Engineer: The target is a DUF4325 domain-containing protein from Pseudomonadota, possibly just one domain of it.

Target sequence: MYQIKIAKDFSRTPGGRHKRLGPASGEEFRDVLVQTLKMHPNENIEIIFDGAEGYGSSFLEEAFGGLVRLNLFPDNIIRDRLILTANSPDFETYVSETKQYIRDAISRKSIRR

Starting 78-residue minibinder: MEIIKELKLHIPYDKDHSFEIKIKDGILRLVFRSNKPGKKFKAVWEMPLKNGVIPKEKLEEIFKDFYESNLEYIERNR

Modelled complex:
Amino acid sequence: MYQIKIAKDFSRTPGGRHKRLGPASGEEFRDVLVQTLKMHPNENIEIIFDGAEGYGSSFLEEAFGGLVRLNLFPDNIIRDRLILTANSPDFETYVSETKQYIRDAISRKSIRR
Amino acid sequence: MEIIKELKLHIPYDKDHSFEIKIKDGILRLVFRSNKPGKKFKAVWEMPLKNGVIPKEKLEEIFKDFYESNLEYIERNR
Repeated sequence: MYQIKIAKDFSRTPGGRHKRLGPASGEEFRDVLVQTLKMHPNENIEIIFDGAEGYGSSFLEEAFGGLVRLNLFPDNIIRDRLILTANSPDFETYVSETKQYIRDAISRKSIRR
Repeated sequence: MEIIKELKLHIPYDKDHSFEIKIKDGILRLVFRSNKPGKKFKAVWEMPLKNGVIPKEKLEEIFKDFYESNLEYIERNR
């Protein structure tokens, strides 16, 4: 299993939605997820949320919902191979919100034809 | 052009939600907190400032994005 610890490997204070406004954006982390999935095609990817100071909703939605919207990977790959982990109760809300963003993005694709 | 070097604002939104803006020692820090019982949420965005300052217009653009994003969280979790 390949691991990404967001706080260690990316940022302790992940930014907003777009690269334009500042560092460590949701768009930037989405690029990290794309590259990681391509480099590890036969392996689950664990995303560890612990250790950051907090995550904005737009960061999470763009990184993970945006990953679905790119349509570079089958939806089941994103849903099933990204293992979203919170080891402390303090980070469970971020995992819960992220799972919802993935579900919402997948749902919106099936409405659009 | 107005530049900003130091700032500390606490912006209550309602009984459960607040925003903070801080500029000190060349660092911009934005915080959103939701303290709803059983569903706490915190967003923190921190970045270094070039030459320790930021133009007022740029700060307003950054905060507007942060604020609007977290208002979406508030609406979804009413």

How does the binder sit?

Analyst: All structures and binding outcomes here are computed, not measured. The binder's fourth strand lies along the target's loops, with Lys42 hydrogen-bonding backbone to backbone with target Tyr55, Phe41 against target Tyr94, and Trp45 against target Gly15 and Gly16. The binder's helix supplies Glu61 and Asp65 near target Leu21, Ser69 at target Ser58, and Arg76 at target Glu97 and Tyr101.

Engineer: What is the expected effect of arginine in place of the binder's Lys39?

Analyst: Essentially none is expected. This loop lysine only grazes target Glu97, and arginine finds no lasting partner. The starting sequence remains the working design.

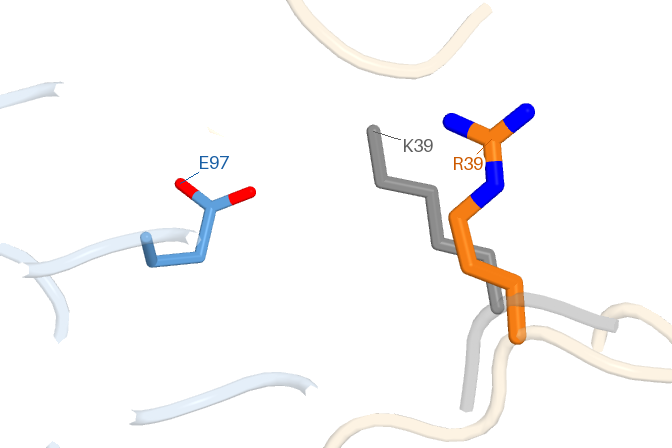
Arginine in place of Lys39 near target Glu97, with the old side chain gray, the new one orange and target residues blue. The close-ups each come from a single predicted structure, whose polar contacts are dashed; a bond that most other predictions lack is treated as absent in the text.

Engineer: Suppose the binder's helix had aspartate in place of Glu61 and alanine in place of Asn77. Would it bind more poorly?

Analyst: Yes, by prediction. Glu61 forms a salt bridge with target Arg20 and rests on Leu21, while Asn77 only brushes target Glu97. The shorter aspartate may not reach, but the variant's placement is uncertain and neither substitution is isolated.

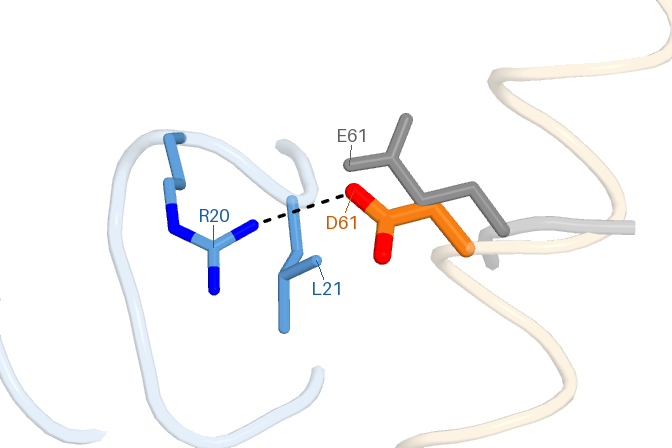
Aspartate in place of Glu61, with target Arg20 and Leu21.

Engineer: How does a design with histidine in place of Glu46 and tyrosine in place of Asp65 compare?

Analyst: It falls far short in predicted affinity. Glu46, on the fourth strand, contacts target Thr13, though it sits near the like-charged Glu53, and Asp65 leans on target Leu21. No reliable complex emerges, so the loss can't be assigned to either.

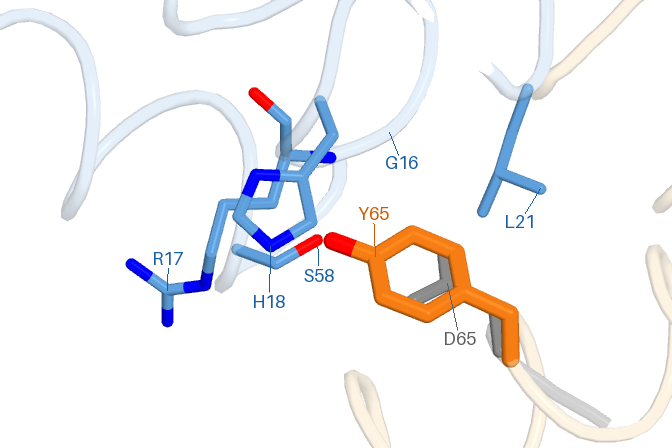
Tyrosine in place of Asp65, overlaid on the earlier pose, with target Gly16, Arg17, His18, Leu21 and Ser58.

Engineer: Is binding worse with glutamate in place of Lys42 and asparagine in place of Glu61?

Analyst: Yes, much worse in the prediction. Glutamate would bring negative charge near target Glu53, and asparagine cannot keep the salt bridge to target Arg20. Both are plausible costs, but the variant has no dependable pose to confirm them.

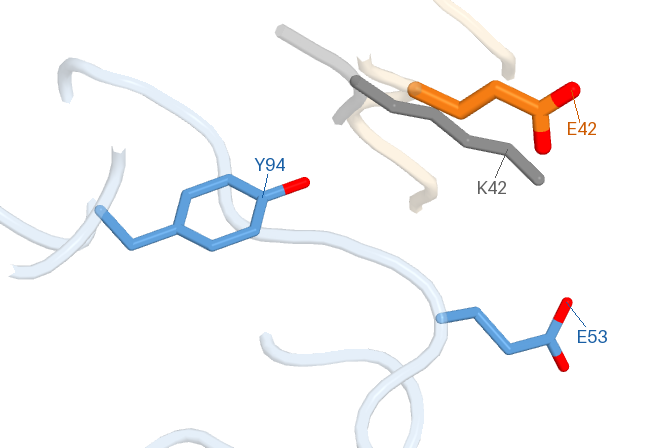
Glutamate in place of Lys42, overlaid on the earlier pose, with target Glu53 and Tyr94.

Engineer: What should tyrosine in place of Lys42 and glutamine in place of Glu61 do?

Analyst: They are expected to diminish binding, and the docking is again uncertain. Lys42 bonds to target Tyr55 and Tyr94 through its backbone, which tyrosine could also do. Glutamine keeps Glu61's length but loses the charge facing target Arg20. Every design altering Glu61 so far also alters something else, so its role stays unresolved.

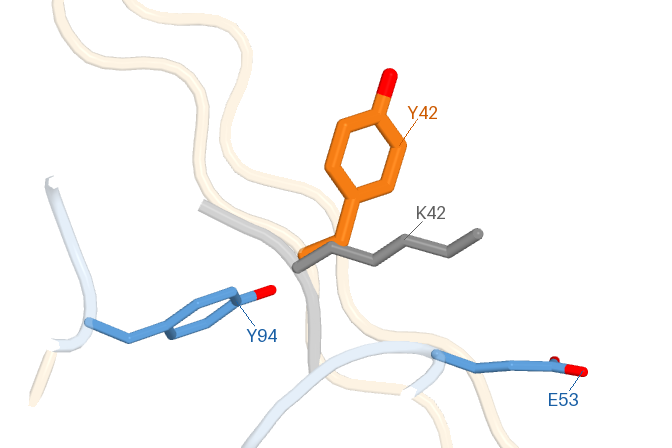
Tyrosine in place of Lys42, with target Glu53 and Tyr94.

Engineer: Suppose methionine stood in place of Asp65, alone. Would that make a poorer binder?

Analyst: Yes, a far poorer one, as modelled, with no trustworthy placement. A greasy side chain might seem a better neighbor for target Leu21 than aspartate, but hydrophobicity alone apparently isn't enough. The contacts don't explain the loss.

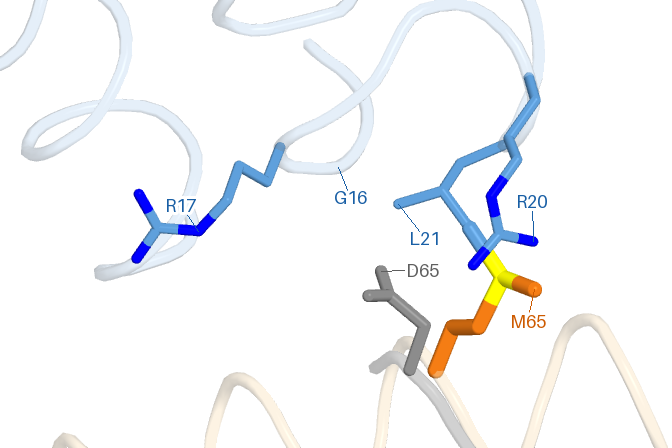
Methionine in place of Asp65, with target Gly16, Arg17, Arg20 and Leu21.

Engineer: How does tryptophan in place of Ile62, with tyrosine in place of Asp65, compare with the working design?

Analyst: It outperforms it by a wide predicted margin and becomes the working design. Ile62 hardly reaches target Leu21, whereas both new rings on the helix press against it. The binder's strand adjusts too: Trp45 leaves Leu21 and hydrogen-bonds to the backbone of target Gly15, and Lys42 gains a salt bridge with target Glu53. Covering the leucine probably helps, but Tyr65 also appeared in a much weaker prediction alongside His46, so the credit belongs to the pair.

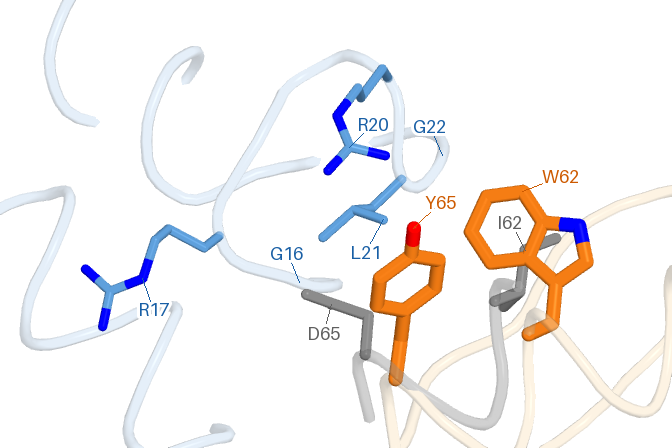
Tryptophan in place of Ile62 and tyrosine in place of Asp65, with target Gly16, Arg17, Arg20, Leu21 and Gly22.

Engineer: Is the design worse with histidine in place of Arg76?

Analyst: Yes, predicted binding is far worse. From the end of the helix, Arg76 hydrogen-bonds to target Ser57 and Tyr101 and pairs with Glu97. Histidine, shorter and mostly neutral, holds none of them. A new salt bridge between binder Glu46 and target Arg12 doesn't compensate.

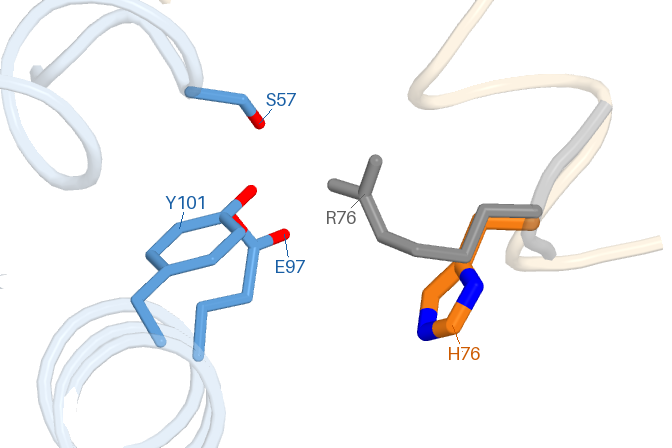
Histidine in place of Arg76, with target Ser57, Glu97 and Tyr101.

Engineer: What effect is expected from arginine in place of Phe41?

Analyst: It is expected to enhance binding, and it is carried forward. Phenylalanine lies against target Gly56 and Tyr94. Arginine keeps the Tyr94 packing while adding a hydrogen bond to the backbone of target Tyr55 and a salt bridge with Glu97. Binder Tyr73 loses its contact with Glu97, but the site seems to reward a long side chain with a charged tip.

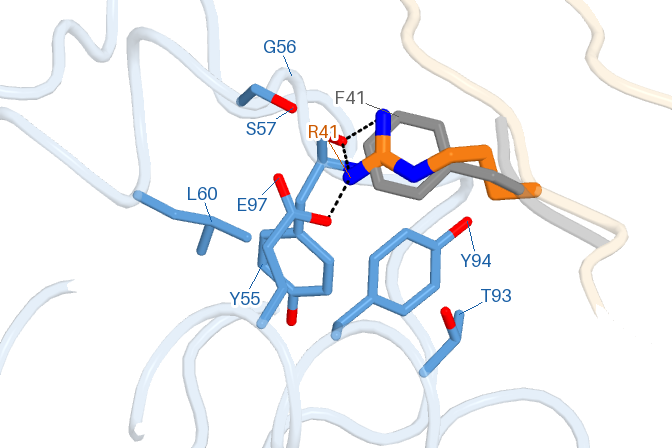
Arginine in place of Phe41, with target Tyr55, Gly56, Ser57, Leu60, Thr93, Tyr94 and Glu97.

Engineer: Suppose we had lysine in place of Arg41 and arginine in place of Glu46. Would binding be poorer?

Analyst: Yes, much poorer by prediction, and the complex is no longer well defined. Lysine keeps the charge but lacks arginine's flat, multi-donor tip for reaching both target Tyr55 and Glu97. Arginine at 46 might have relieved repulsion from target Glu53, or disturbed the packing on Thr13. Their effects can't be separated.

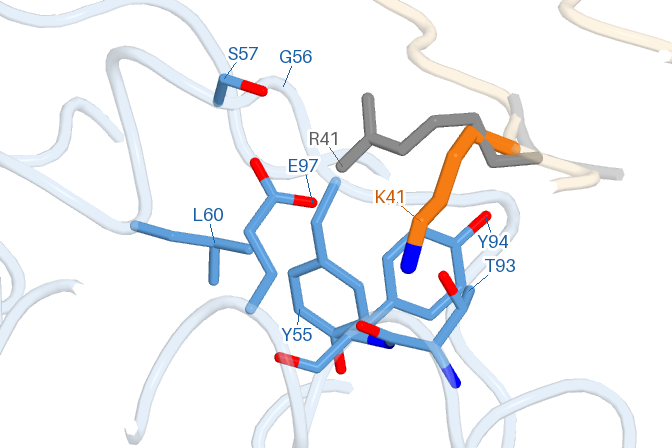
Lysine in place of Arg41, overlaid on the earlier pose, with target Tyr55, Gly56, Ser57, Leu60, Thr93, Tyr94 and Glu97.

Engineer: How does glutamate in place of Ser18 compare?

Analyst: It closely matches the working design in predicted affinity. Neither residue at this spot on the binder's second strand engages the target, and Ser18 stays.

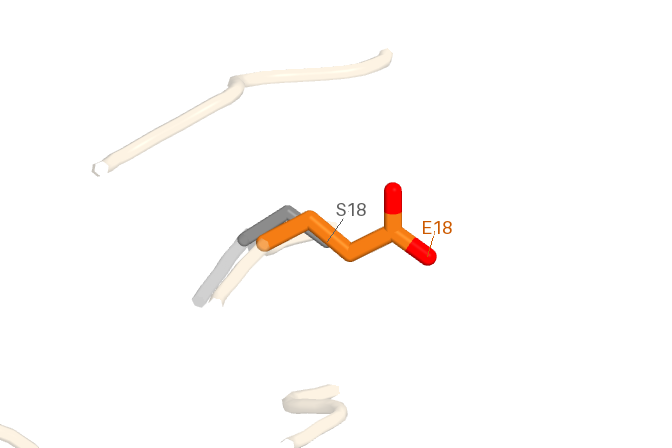
Glutamate in place of Ser18, with no target residue close enough to draw.

Engineer: Is tyrosine in place of Met47 worse?

Analyst: No, the predictions are comparable. Methionine, on the fourth strand, rests on target Pro23. Tyrosine keeps that contact and adds Gly22 and a hydrogen bond to the Leu21 backbone. Meanwhile binder Arg76 loses its bonds to target Ser57 and Glu97, so gains and losses may cancel. Met47 stays.

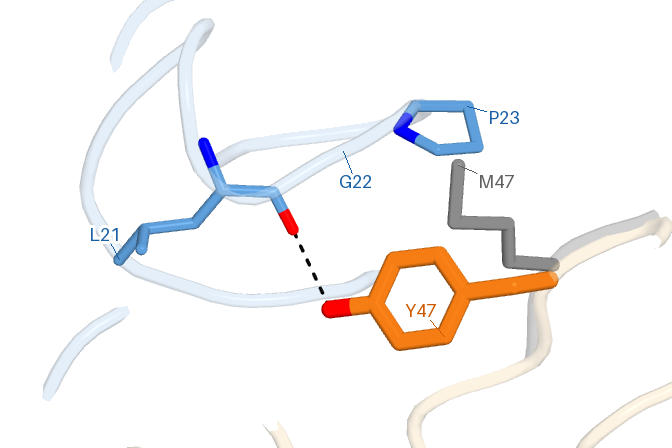
Tyrosine in place of Met47, with target Leu21, Gly22 and Pro23.

Engineer: What would tyrosines in place of both Arg29 and Arg76 do?

Analyst: They are expected to diminish binding sharply. The salt bridge from Arg29, on the third strand, to target Glu53 disappears. Tyr76 merely skims target Gln100, giving up Ser57, Glu97 and Tyr101. That fits the histidine result at 76, but leaves Arg29's own share unknown.

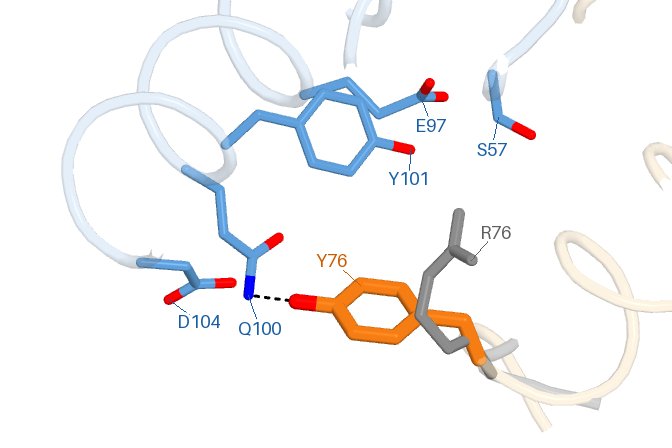
Tyrosine in place of Arg76, with target Ser57, Glu97, Gln100, Tyr101 and Asp104.

Engineer: Suppose glutamate were in place of Lys50. Would the binder be poorer?

Analyst: No, it is modelled as about equally good. This loop position has no steady contact with the target under either charge, and the working design is unchanged.

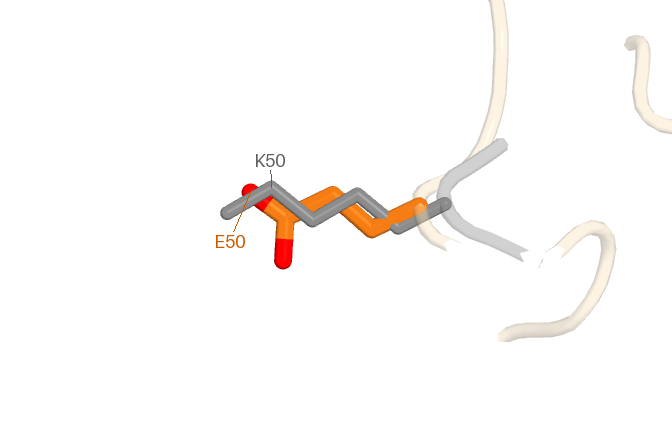
Glutamate in place of Lys50, with no target residue close enough to draw.

Engineer: How does alanine in place of Lys42 compare?

Analyst: It outperforms the working design in predicted binding and is kept. The salt bridge to target Glu53 goes, but the backbone hydrogen bonds to target Tyr55 and Tyr94 remain, and binder Val44 now packs against Glu53. The backbone seems to do the work here, and a small side chain may let the strand settle more closely.

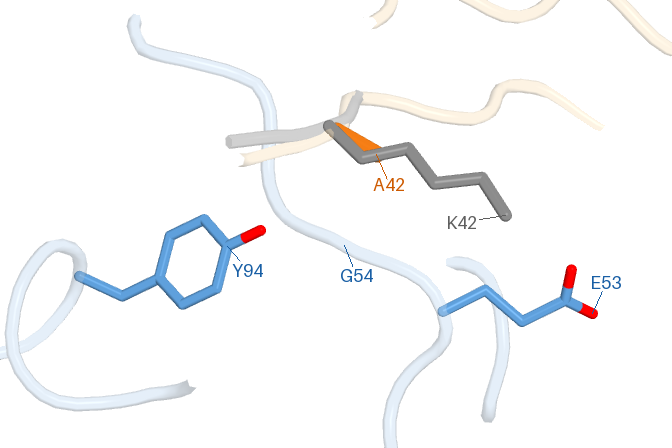
Alanine in place of Lys42, with target Glu53, Gly54 and Tyr94.

Engineer: Is it worse with valine in place of Ala43 and leucine in place of Ser69?

Analyst: Yes, far worse as computed, with no convincing pose. In the working design, Ala43 on the strand lightly touches target Tyr55 and Gly56, and Ser69 on the helix lightly touches Ser58. Larger side chains may crowd these spots, though either substitution could be responsible.

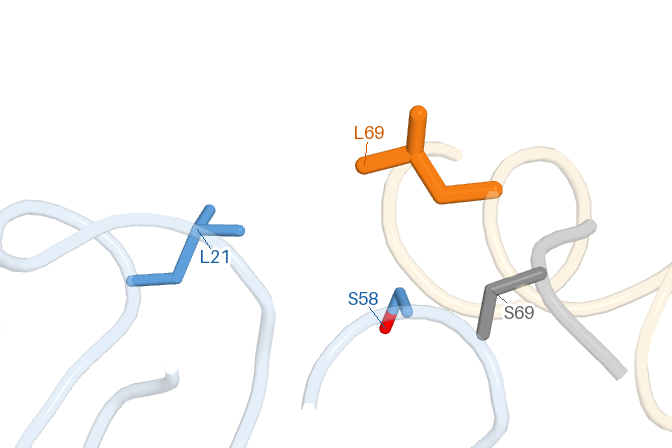
Leucine in place of Ser69, overlaid on the earlier pose, with target Leu21 and Ser58.

Engineer: What is the expected effect of glutamine in place of Trp62?

Analyst: It is expected to enhance binding, and it joins the working design. Tryptophan packs against target Leu21, whereas glutamine hydrogen-bonds to that residue's backbone. With binder Tyr65 still covering the leucine, a polar partner may be more useful than a second ring.

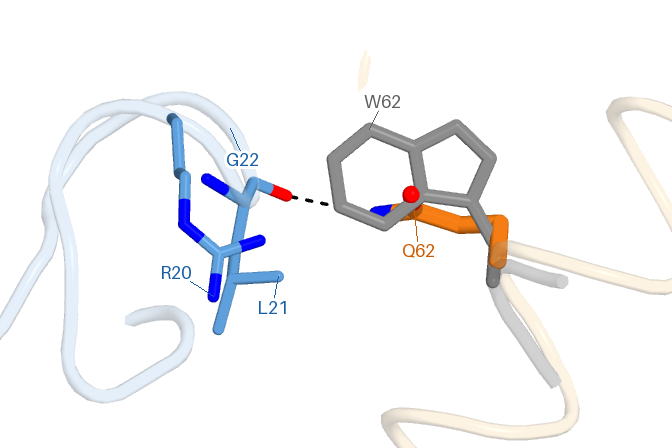
Glutamine in place of Trp62, with target Arg20, Leu21 and Gly22.

Engineer: Suppose alanine were in place of Arg41. Would that be a poorer binder?

Analyst: Yes, far poorer in the prediction, and its placement becomes unreliable. A methyl group cannot replace arginine's packing on target Tyr94, hydrogen bond to Tyr55 or salt bridge with Glu97. This single substitution suggests that position 41, unlike its neighbor 42, depends on its side chain.

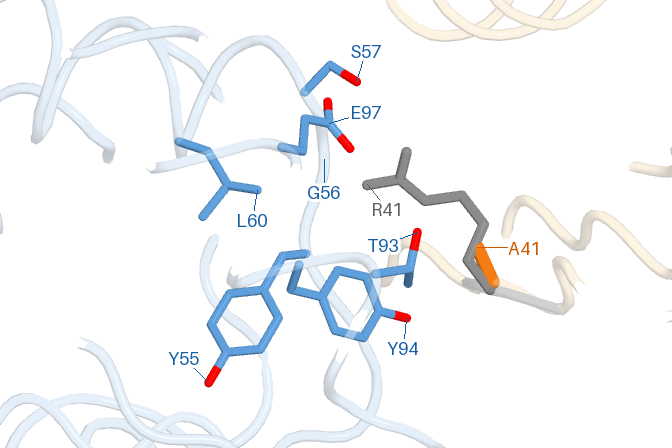
Alanine in place of Arg41, overlaid on the earlier pose, with target Tyr55, Gly56, Ser57, Leu60, Thr93, Tyr94 and Glu97.

Engineer: Which design comes out best overall?

Analyst: The one carrying Arg41, Ala42, Gln62 and Tyr65. It is predicted to bind far better than the start, with a confidently modelled interface.

Final sequence: MEIIKELKLHIPYDKDHSFEIKIKDGILRLVFRSNKPGKKRAAVWEMPLKNGVIPKEKLEEQFKYFYESNLEYIERNR

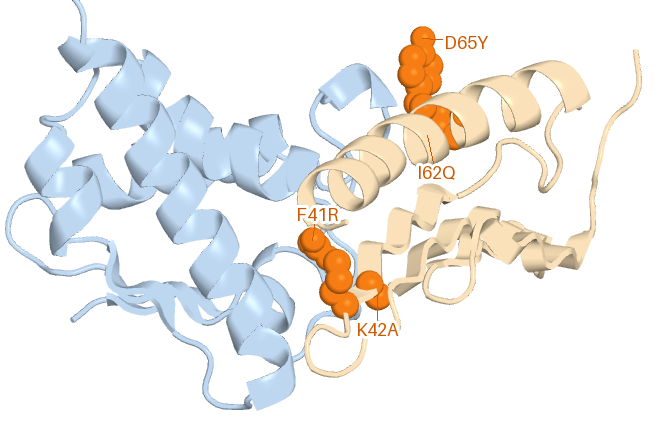
The final complex, with the target pale blue, the binder pale orange and side chains that differ from the start as orange spheres.

Engineer: So what does this target want from a binder?

Analyst: The predictions favor a strand that pairs with the backbone of target Tyr55, with a small residue at binder position 42 and arginine at 41 to reach target Tyr94 and Glu97. They favor another arginine at 76, bonding to target Ser57 and Tyr101. Around target Leu21, the best combination is tyrosine at 65 for packing and glutamine at 62 for a backbone hydrogen bond. Binder Val44, Trp45, Glu46 and Met47 cover target Thr13, Gly15, Gly16 and Pro23, while Arg29 pairs with target Glu53.

The predictions disfavor alanine at 41, histidine at 76 and methionine at 65. Enlarging 43 and 69, or replacing Arg29, Glu46 or Glu61, also looks risky, though that evidence comes only from paired substitutions. The changes tried at 18, 39 and 50, which make little or no contact, leave predicted binding about the same.